# Mutating a nanobody against an EthD domain-containing protein

The target was an EthD domain-containing protein from Sphingobium phenoxybenzoativorans.

Target sequence: MLKILTFARRRPGMSLEEFDDYWRNHHGPLVSQYLDLIGDVRYVQTRVAHPRVFDMVNGPRNANPGASLPYDGVAEHWFESEEALIAAWQSPAGKEALAAIAADEPNFIDHKTSYNFVGEQRLVYSSPGYKSPLGFG

Starting nanobody, numbered sequentially along the chain: EVQLVESGGGLVQAGGSLRLFCAASGFTLRGQMVAWLRQAPGKRREWVALIDPEDSLNYADSVKDRFTISRDNAKNTVSLQMNSLKPEDTAIYFCARVSSKRGLLWGQGTQVTVSS

Predicted starting complex, target first:
């Protein structure tokens, strides 16, 4: 399972609350209508939250004092394979969909400080019988 | 109000044919990018056939030479002729007007069932 992670920083002059509102209520619905055309089988938005837990995780591990908060959110996009992604993205419909998504991104994302990660997913552990609260849809 | 409505779905024997129609109301399909997609049980919705604004035709490998997409501007429809149908073609078929500027518009879908 191929995964793309977009580590997003909000555009200059936007509050975190404005970024989250736009992402959830405007960008998310727009993107979701096009995802089948680009071969995307799962889209997940992870917004910055839980500052106490953030400090518990990062305080002991941050060897770079004065580092800013790295990102405001992470988008996940899941694809069945590299072959499926390429076939979809190179299609006329896929190109049209990617153009629509790309045109909306400057409304809330600073591309100069945002970062895309591409990788291969590997399941290492799943708690027996656990079902995610997001799992029914 | 703008709409797309699919029709022509049904039950057919393997090796048979069906013709699906996608009718637009409230806007013209002339010069629009129109795609047919399908969703089989437990599968993602996948692209099947497309007619672009210049009437160039594109097909997924799985349906090439069996399916034909066409546009009828006088009737404001796009159709999908499906020949040599296989049980694997069983799905809900959707038409969509695809536009980066105007958004995506879906029909409600029409069921095609191919019995062996």
């Amino acid at each position: 399972m191929l995964k793309i992670l977009t580590f997003a920083r909000r555009r200059p002059g936007m509050s975190l609350e404005e970024f989250d509102d736009y992402w959830r209520n405007h960008h998310g619905p727009l993107v979701s209508q096009y995802l089948d055309l680009i071969g995307d089988v799962r889209y997940v938005q992870t917004r910055v939250a839980h500052p106490r837990v953030f400090d518990m995780v990062n305080g002991p591990r941050n060897a770079n004092p004065g580092a800013s908060l790295p990102y405001d959110g992470v988008a996940e996009h899941w694809f069945e394979s590299e072959e499926a992604l390429i076939a979809a993205w190179q299609s006329p419909a896929g190109k049209e969909a990617l153009a629509a998504i790309a045109a909306d991104e400057p409304n809330f994302i600073d591309h100069k400080t945002s970062y895309n990660f591409v990788g291969e997913q590997r399941l290492v552990y799943s708690s027996p019988g656990y079902k995610s609260p997001l799992g029914f849809g | 109000e703008v709409q797309l409505v699919e029709s022509g779905g049904g039950l057919v024997q393997a090796g048979g044919s069906l013709r699906l129609f996608c009718a637009a109301s409230g806007f013209t399909l002339r010069g629009q990018m129109v795609a047919w997609l399908r969703q089989a049980p437990g599968k993602r919705r996948e692209w099947v056939a497309l007619i672009d604004p210049e009437d160039s035709l594109n097909y997924a490998d799985s349906v090439k030479d069996r399916f034909t997409i066409s546009r009828d501007n006088a009737k404001n429809t796009v159709s999908l002729q499906m020949n040599s149908l296989k049980p694997e073609d069983t799905a809900i078929y959707f038409c969509a007007r695809v536009s980066s500027k105007r958004g995506l518009l879906w029909g409600q879908g029409t069921q095609v069932t191919v019995s062996s």

All structures and binding effects described here are computed predictions, and none was measured.

## 1. Positions 33, 100 and 103

The first variant changed the nanobody's Met33 to Leu, Ser100 to Leu and Gly103 to His. Met33, in CDR1, had packed against target Pro92 and Glu96. In CDR3, Ser100 had hydrogen-bonded to target Glu96 and touched Ala99 and Ala100, while Gly103 grazed target Gln33 and Tyr34.

The combination was predicted to destabilize the complex greatly and gave no reliable binding geometry. Losing the serine hydroxyl or crowding the loop may have contributed, but the effects could not be separated.

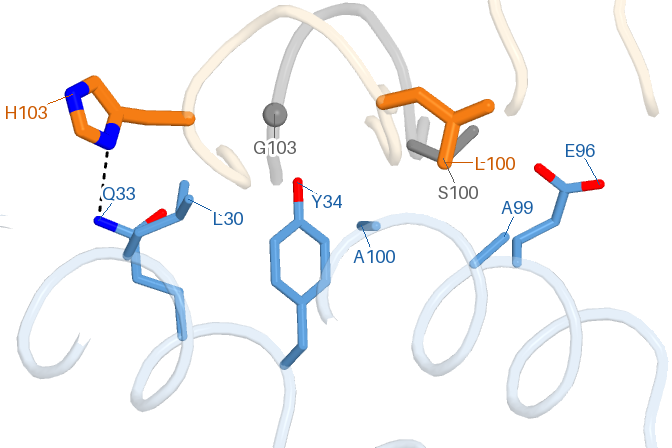
Ser100 to Leu and Gly103 to His near target Gln33, Tyr34 and Glu96, with old side chains gray, new ones orange and target residues blue. Each close-up shows one of several predicted models, with close polar atoms joined by dashes; the description keeps to bonds found in a majority of the models.

## 2. Position 104

Nanobody Leu104, in CDR3, was mutated to Glu. The leucine had packed against target Tyr34 and Leu37, with a backbone hydrogen bond to Gln33.

A large destabilization was predicted, and the nanobody's placement became uncertain. A charged carboxylate was probably costly to strip of water beside these hydrophobic side chains.

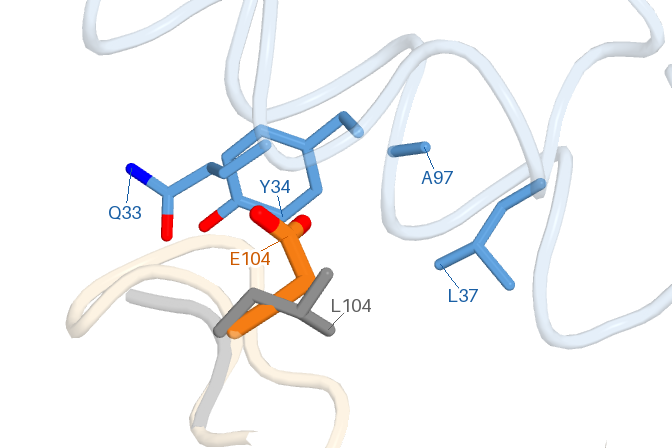
Leu104 to Glu, overlaid on the parent's pose, with target Gln33, Tyr34 and Leu37.

## 3. Positions 58, 98 and 99

This variant combined Asn58 to Asp, Val98 to Ile and Ser99 to Trp. Asn58, in CDR2, had touched target Pro92. In CDR3, Val98 had rested against target Leu37 and Glu96, and Ser99 had made a backbone hydrogen bond to target Tyr34.

It was predicted to destabilize the complex. With no dependable structure, neither the new charge nor the added bulk could be singled out.

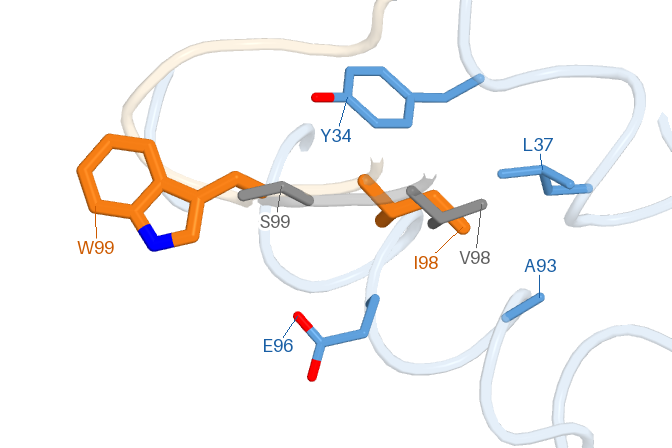
Val98 to Ile and Ser99 to Trp beside target Tyr34, Leu37 and Glu96.

## 4. Positions 50 and 99

Nanobody Leu50, a CDR2 residue lying against target Pro92 and Ala93, was changed to Phe. Ser99, whose backbone bonded to target Tyr34, was changed to Ala.

The pair was predicted to destabilize the complex, leaving its arrangement unresolved. Alanine could in principle retain a backbone bond, so the rigid phenyl ring was a plausible, though unproven, cause.

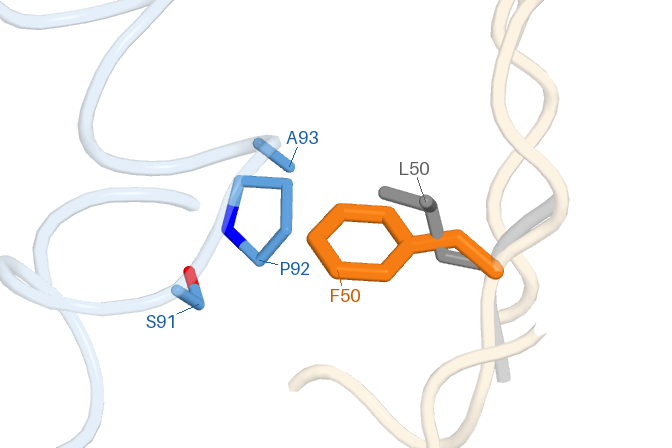
Leu50 to Phe next to target Ser91, Pro92 and Ala93.

## 5. Position 100

The sole mutation was Ser100 to Arg, replacing a residue that hydrogen-bonded to target Glu96 through both backbone and side chain.

The prediction was a less stable complex, without a trustworthy pose. Arginine can pair with glutamate, but the loop in this parent sequence may not have positioned it to do so.

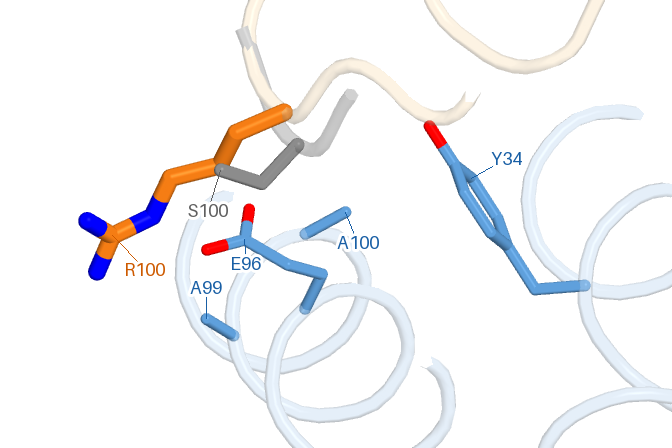
Ser100 to Arg with target Tyr34, Glu96, Ala99 and Ala100.

## 6. Position 104

Mutating Leu104 to Gly removed the nanobody side chain that had leaned on target Tyr34 and Leu37.

This was predicted to destabilize the complex, and no clear docking emerged. Glycine probably left the hydrophobic patch uncovered and made the loop more flexible.

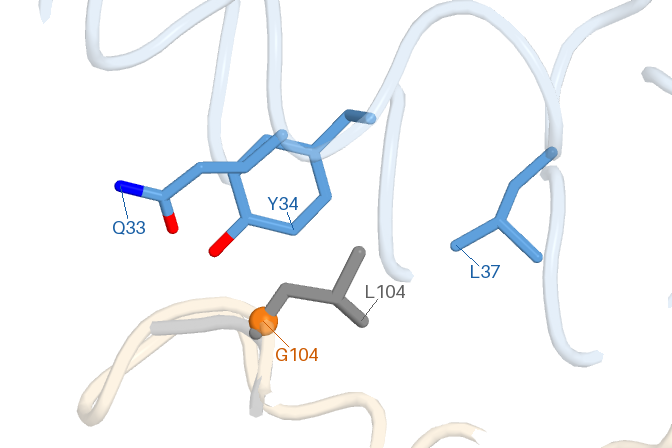
Leu104 to Gly facing target Gln33, Tyr34 and Leu37.

## 7. Positions 50, 99 and 103

The nanobody received Leu50 to Pro, Ser99 to Phe and Gly103 to Ala. Leu50 had covered target Pro92 and Ala93, Ser99 had bonded to target Tyr34, and Gly103 had brushed target Gln33 and Tyr34.

Severe destabilization was predicted, with no credible bound structure. Adding proline and replacing glycine both restrict the backbone, so distortion was one possible explanation.

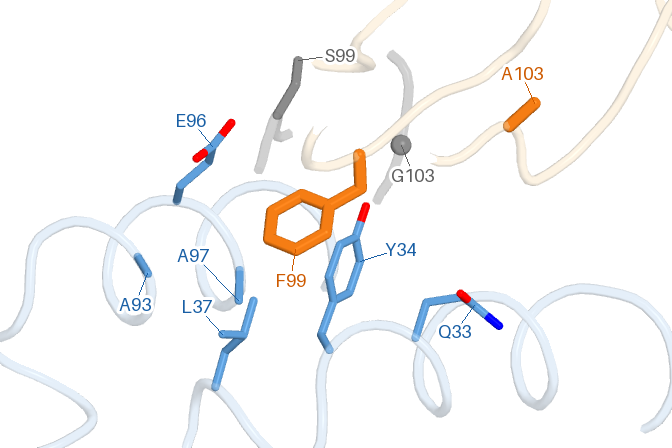
Ser99 to Phe and Gly103 to Ala near target Gln33, Tyr34, Leu37 and Glu96.

## 8. Positions 99, 100 and 103

The mutations Ser99 to Thr, Ser100 to Gly and Gly103 to Asn all fell in CDR3. The serines had hydrogen-bonded to target Tyr34 and Glu96, respectively, and the glycine had lain at the edge of target Gln33 and Tyr34.

Together they were predicted to destabilize the complex. The new contacts could not be established, but moving a glycine may have altered the loop's preferred shape.

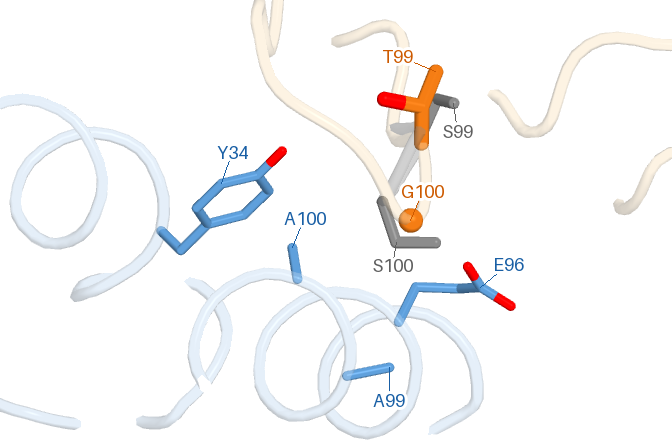
Ser99 to Thr and Ser100 to Gly beside target Tyr34, Glu96, Ala99 and Ala100.

## 9. Position 50

Here the nanobody's contact with target Pro92 and Ala93 was mutated on its own, from Leu50 to Trp.

The complex was predicted to lose stability, and its geometry was unclear. Those small helix residues probably offered no recess for an indole ring, consistent with the earlier variant containing Phe50.

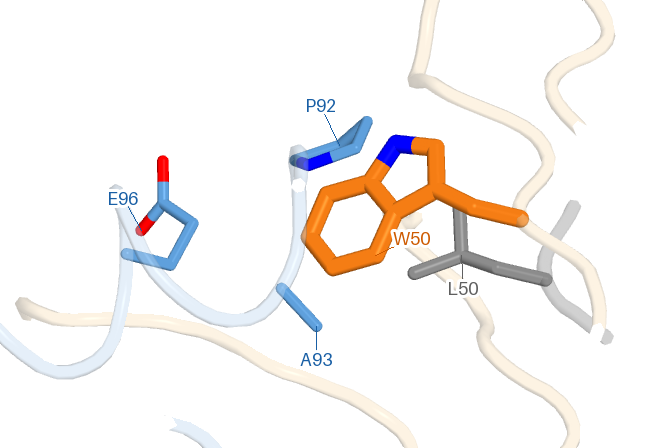
Leu50 to Trp against target Pro92, Ala93 and Glu96.

## 10. Positions 58 and 100

Asn58 to Val and Ser100 to Ile replaced polar nanobody residues that had contacted target Pro92 and Glu96, respectively.

The variant was predicted to destabilize the complex and lacked a well-defined pose. Isoleucine could offer the target's carboxylate no polar side-chain partner, although valine may also have played a part.

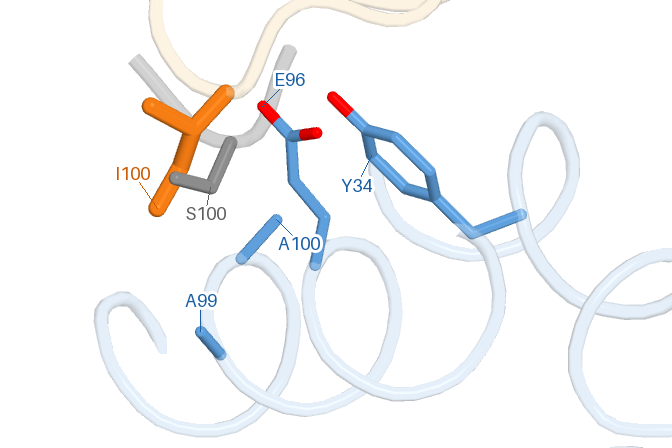
Ser100 to Ile with target Tyr34, Glu96, Ala99 and Ala100.

## 11. Positions 98, 100 and 104

Aromatic rings entered CDR3 through Val98 to Phe, Ser100 to Tyr and Leu104 to Tyr. Val98 had touched target Leu37 and Glu96, Ser100 had bonded to target Glu96, and Leu104 had packed on target Tyr34 and Leu37.

Destabilization was the predicted result. No convincing arrangement emerged, perhaps because the loop could not fit so much bulk against the target's helices.

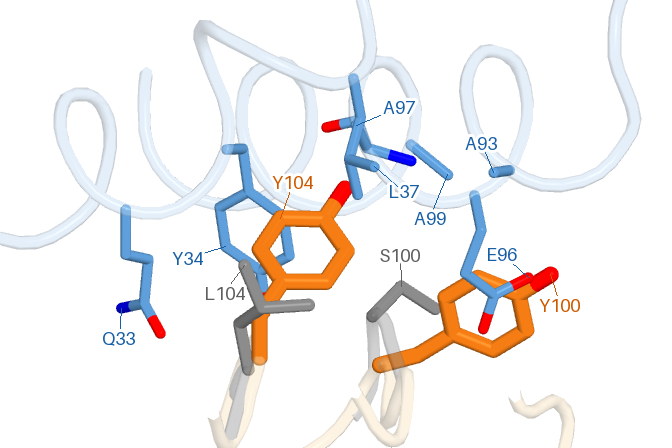
Ser100 to Tyr and Leu104 to Tyr, overlaid on the parent's pose, with target Tyr34, Leu37 and Glu96.

## 12. Position 98

Nanobody Val98, which bridged target Leu37 and Glu96, was mutated to His.

The change was predicted to destabilize the complex and left the binding mode in doubt. A flat, polar imidazole was probably a poorer neighbor for the target's leucine than a branched hydrocarbon.

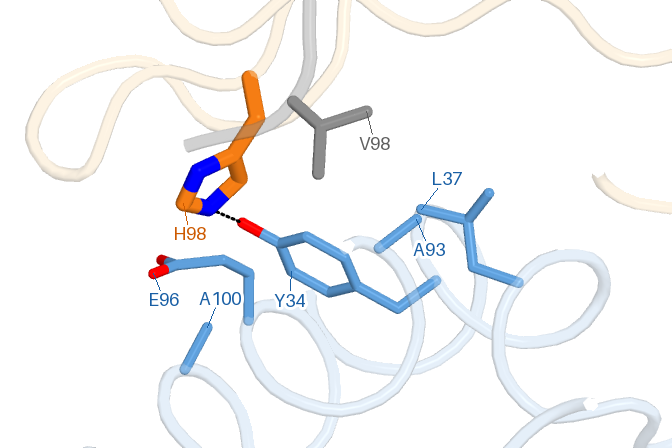
Val98 to His among target Leu37, Ala93 and Glu96.

## 13. Positions 33, 98 and 99

This variant carried Met33 to Leu, Val98 to Leu and Ser99 to Met. Met33 had contacted target Pro92 and Glu96, Val98 had met target Leu37 and Glu96, and Ser99 had bonded to target Tyr34.

A less stable complex was predicted, with no usable contacts to explain it. The first two mutations preserved hydrophobicity, but similar chemistry need not mean a matching shape.

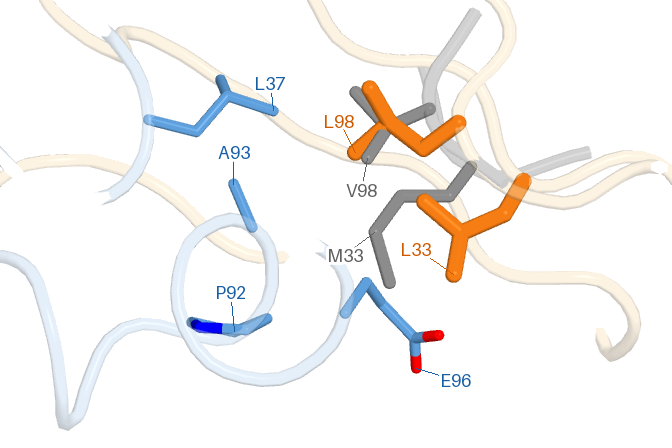
Met33 to Leu and Val98 to Leu near target Leu37, Pro92, Ala93 and Glu96.

## 14. Positions 33, 50 and 104

Met33 to Leu, Leu50 to Pro and Leu104 to Tyr altered each of the CDRs. Met33 and Leu50 had shared target Pro92, while Leu104 had covered target Tyr34 and Leu37.

They were predicted to destabilize the complex, and the pose was uncertain. Disturbing the packing on both target helices at once may have been responsible.

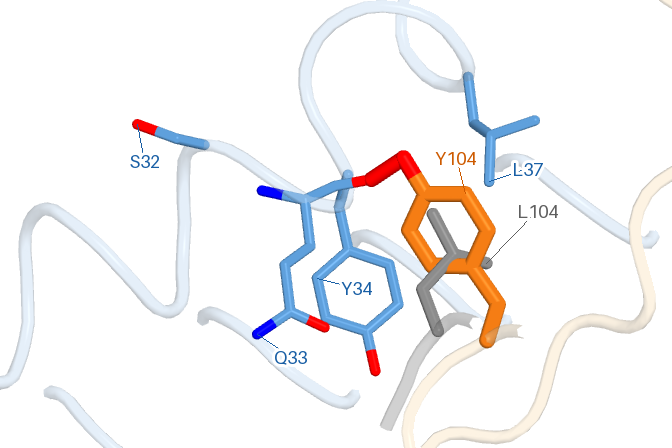
Leu104 to Tyr beside target Gln33, Tyr34 and Leu37.

## 15. Positions 50, 99 and 104

The mutations were Leu50 to Ile, Ser99 to Thr and Leu104 to Trp. Leu50 had packed on target Pro92 and Ala93, Ser99 had bonded to target Tyr34, and Leu104 had lain against target Tyr34 and Leu37.

This set was predicted to destabilize the complex substantially, without a reliable structure. Tryptophan was the largest size change and may have crowded the interface, but it was not tested alone.

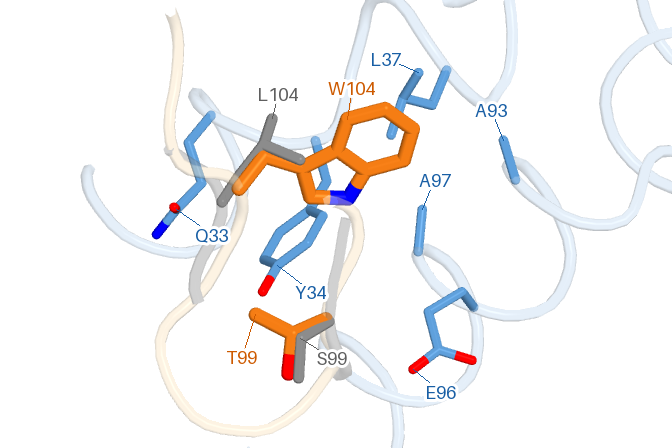
Ser99 to Thr and Leu104 to Trp, overlaid on the parent's pose, with target Gln33, Tyr34 and Leu37.

## 16. Positions 58 and 99

Asn58 to Tyr was paired with Ser99 to His. The asparagine had touched target Pro92, and the serine's backbone had hydrogen-bonded to target Tyr34.

The pair was predicted to stabilize the complex, and this variant became the parent sequence. Both contacts persisted, and nanobody Gly103 gained a backbone hydrogen bond to target Tyr34. Aromatic rings often stack well on proline, and histidine may have subtly reshaped CDR3, but neither mutation could be credited alone.

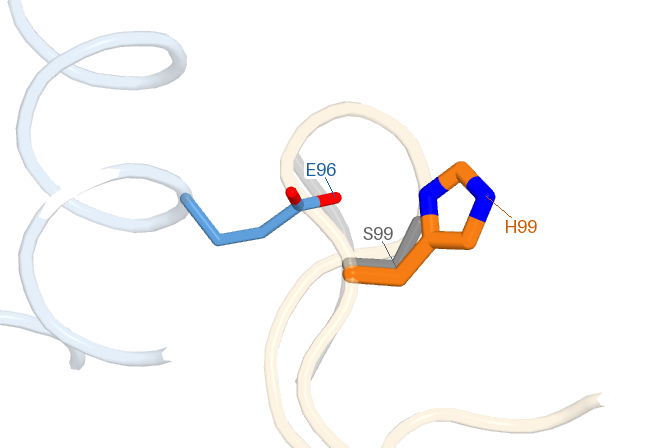
Ser99 to His with target Glu96.

## 17. Position 104

In the new parent sequence, Leu104 was shortened to Val. The leucine still packed on target Tyr34 and Leu37 and bonded through its backbone to Gln33.

This mutation was predicted to stabilize the complex greatly and was carried forward. Valine kept the backbone bond and packed on target Gln33 and Tyr34, giving up Leu37. Nanobody Trp106, in the framework, now packed on target Asp36 and Leu37, and Ser100 gained a backbone hydrogen bond to target Tyr34.

A smaller side chain probably let its neighbors settle closer. Unlike glycine or glutamate, valine still supplied a hydrophobic surface.

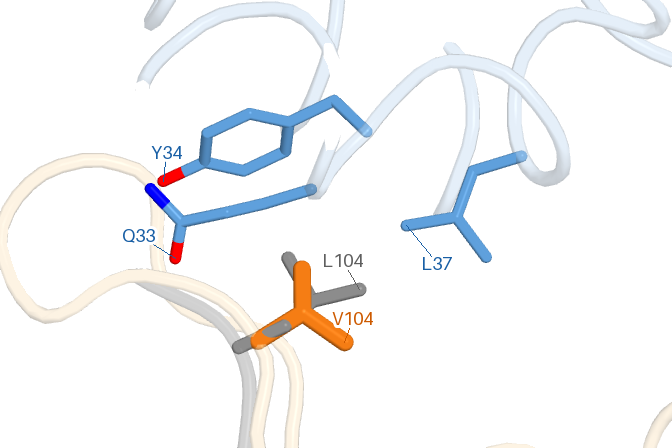
Leu104 to Val facing target Gln33, Tyr34 and Leu37.

## 18. Positions 32, 98 and 100

Gln32 to Glu, Val98 to Ile and Ser100 to Arg were added to the parent sequence. Gln32, in CDR1, had made no consistent target contact, and Val98 had touched target Leu37 and Glu96. Ser100 had hydrogen-bonded to target Tyr34 and Glu96 and packed on Glu96 and Ala100.

The variant was predicted to stabilize the complex and was kept. Ile98 additionally reached target Ala93. Arg100 retained the backbone bonds, replaced the hydroxyl's bond with a salt bridge to target Glu96, and also touched Ala99. Glu32 made no consistent contact either, and nanobody Met33 lost its hold on target Pro92.

Fuller packing and charge pairing plausibly helped, though their shares were unknown. Arg100 alone had been predicted to destabilize the starting complex, so its fit probably depended on the surrounding mutations.

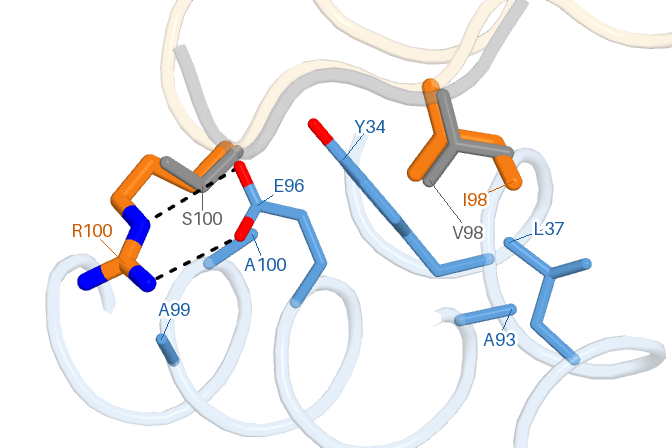
Val98 to Ile and Ser100 to Arg among target Tyr34, Leu37, Ala93, Glu96 and Ala99.

## What the predictions favored for this target

The best design was variant 18, predicted to form a far more stable complex than the starting nanobody, with a confidently modelled interface. It carried Glu32, Tyr58, Ile98, His99, Arg100 and Val104.

Final sequence: EVQLVESGGGLVQAGGSLRLFCAASGFTLRGEMVAWLRQAPGKRREWVALIDPEDSLYYADSVKDRFTISRDNAKNTVSLQMNSLKPEDTAIYFCARIHRKRGVLWGQGTQVTVSS

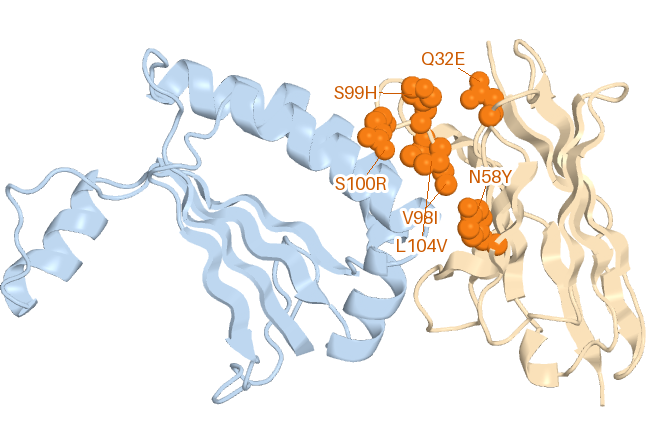
The whole final complex, with the target pale blue, the nanobody pale orange and side chains that differ from the start as orange spheres.

The predictions favored a CDR3 spanning two target helices. On one, target Gln33 and Tyr34 took backbone hydrogen bonds from nanobody positions 99, 100, 103 and 104, and a compact hydrophobic valine suited position 104. On the other, target Glu96 paired with a polar residue at 100, either serine or, in the final context, arginine. Between them, a branched aliphatic side chain at 98 met target Leu37.

Target Pro92 and Ala93 were suited by leucine at nanobody position 50, with Tyr58 also covering the proline and Met33 resting on nearby Glu96. The framework contributed too: nanobody Leu37 and Trp106 packed on target Leu37, while Arg44 and Arg45 formed salt bridges to target Glu80 and Asp36, respectively. These framework residues were never mutated.

The clearest things to avoid were glutamate or glycine at 104, tryptophan at 50 and histidine at 98. Aromatic rings at 104, hydrophobic replacements at 100 and replacements of Gly103 also looked unfavorable, but were seen only in combinations. Overall, the predictions favored snug hydrophobic packing that left room for the loop's backbone bonds, with positive charges placed where they could reach the target's acidic residues.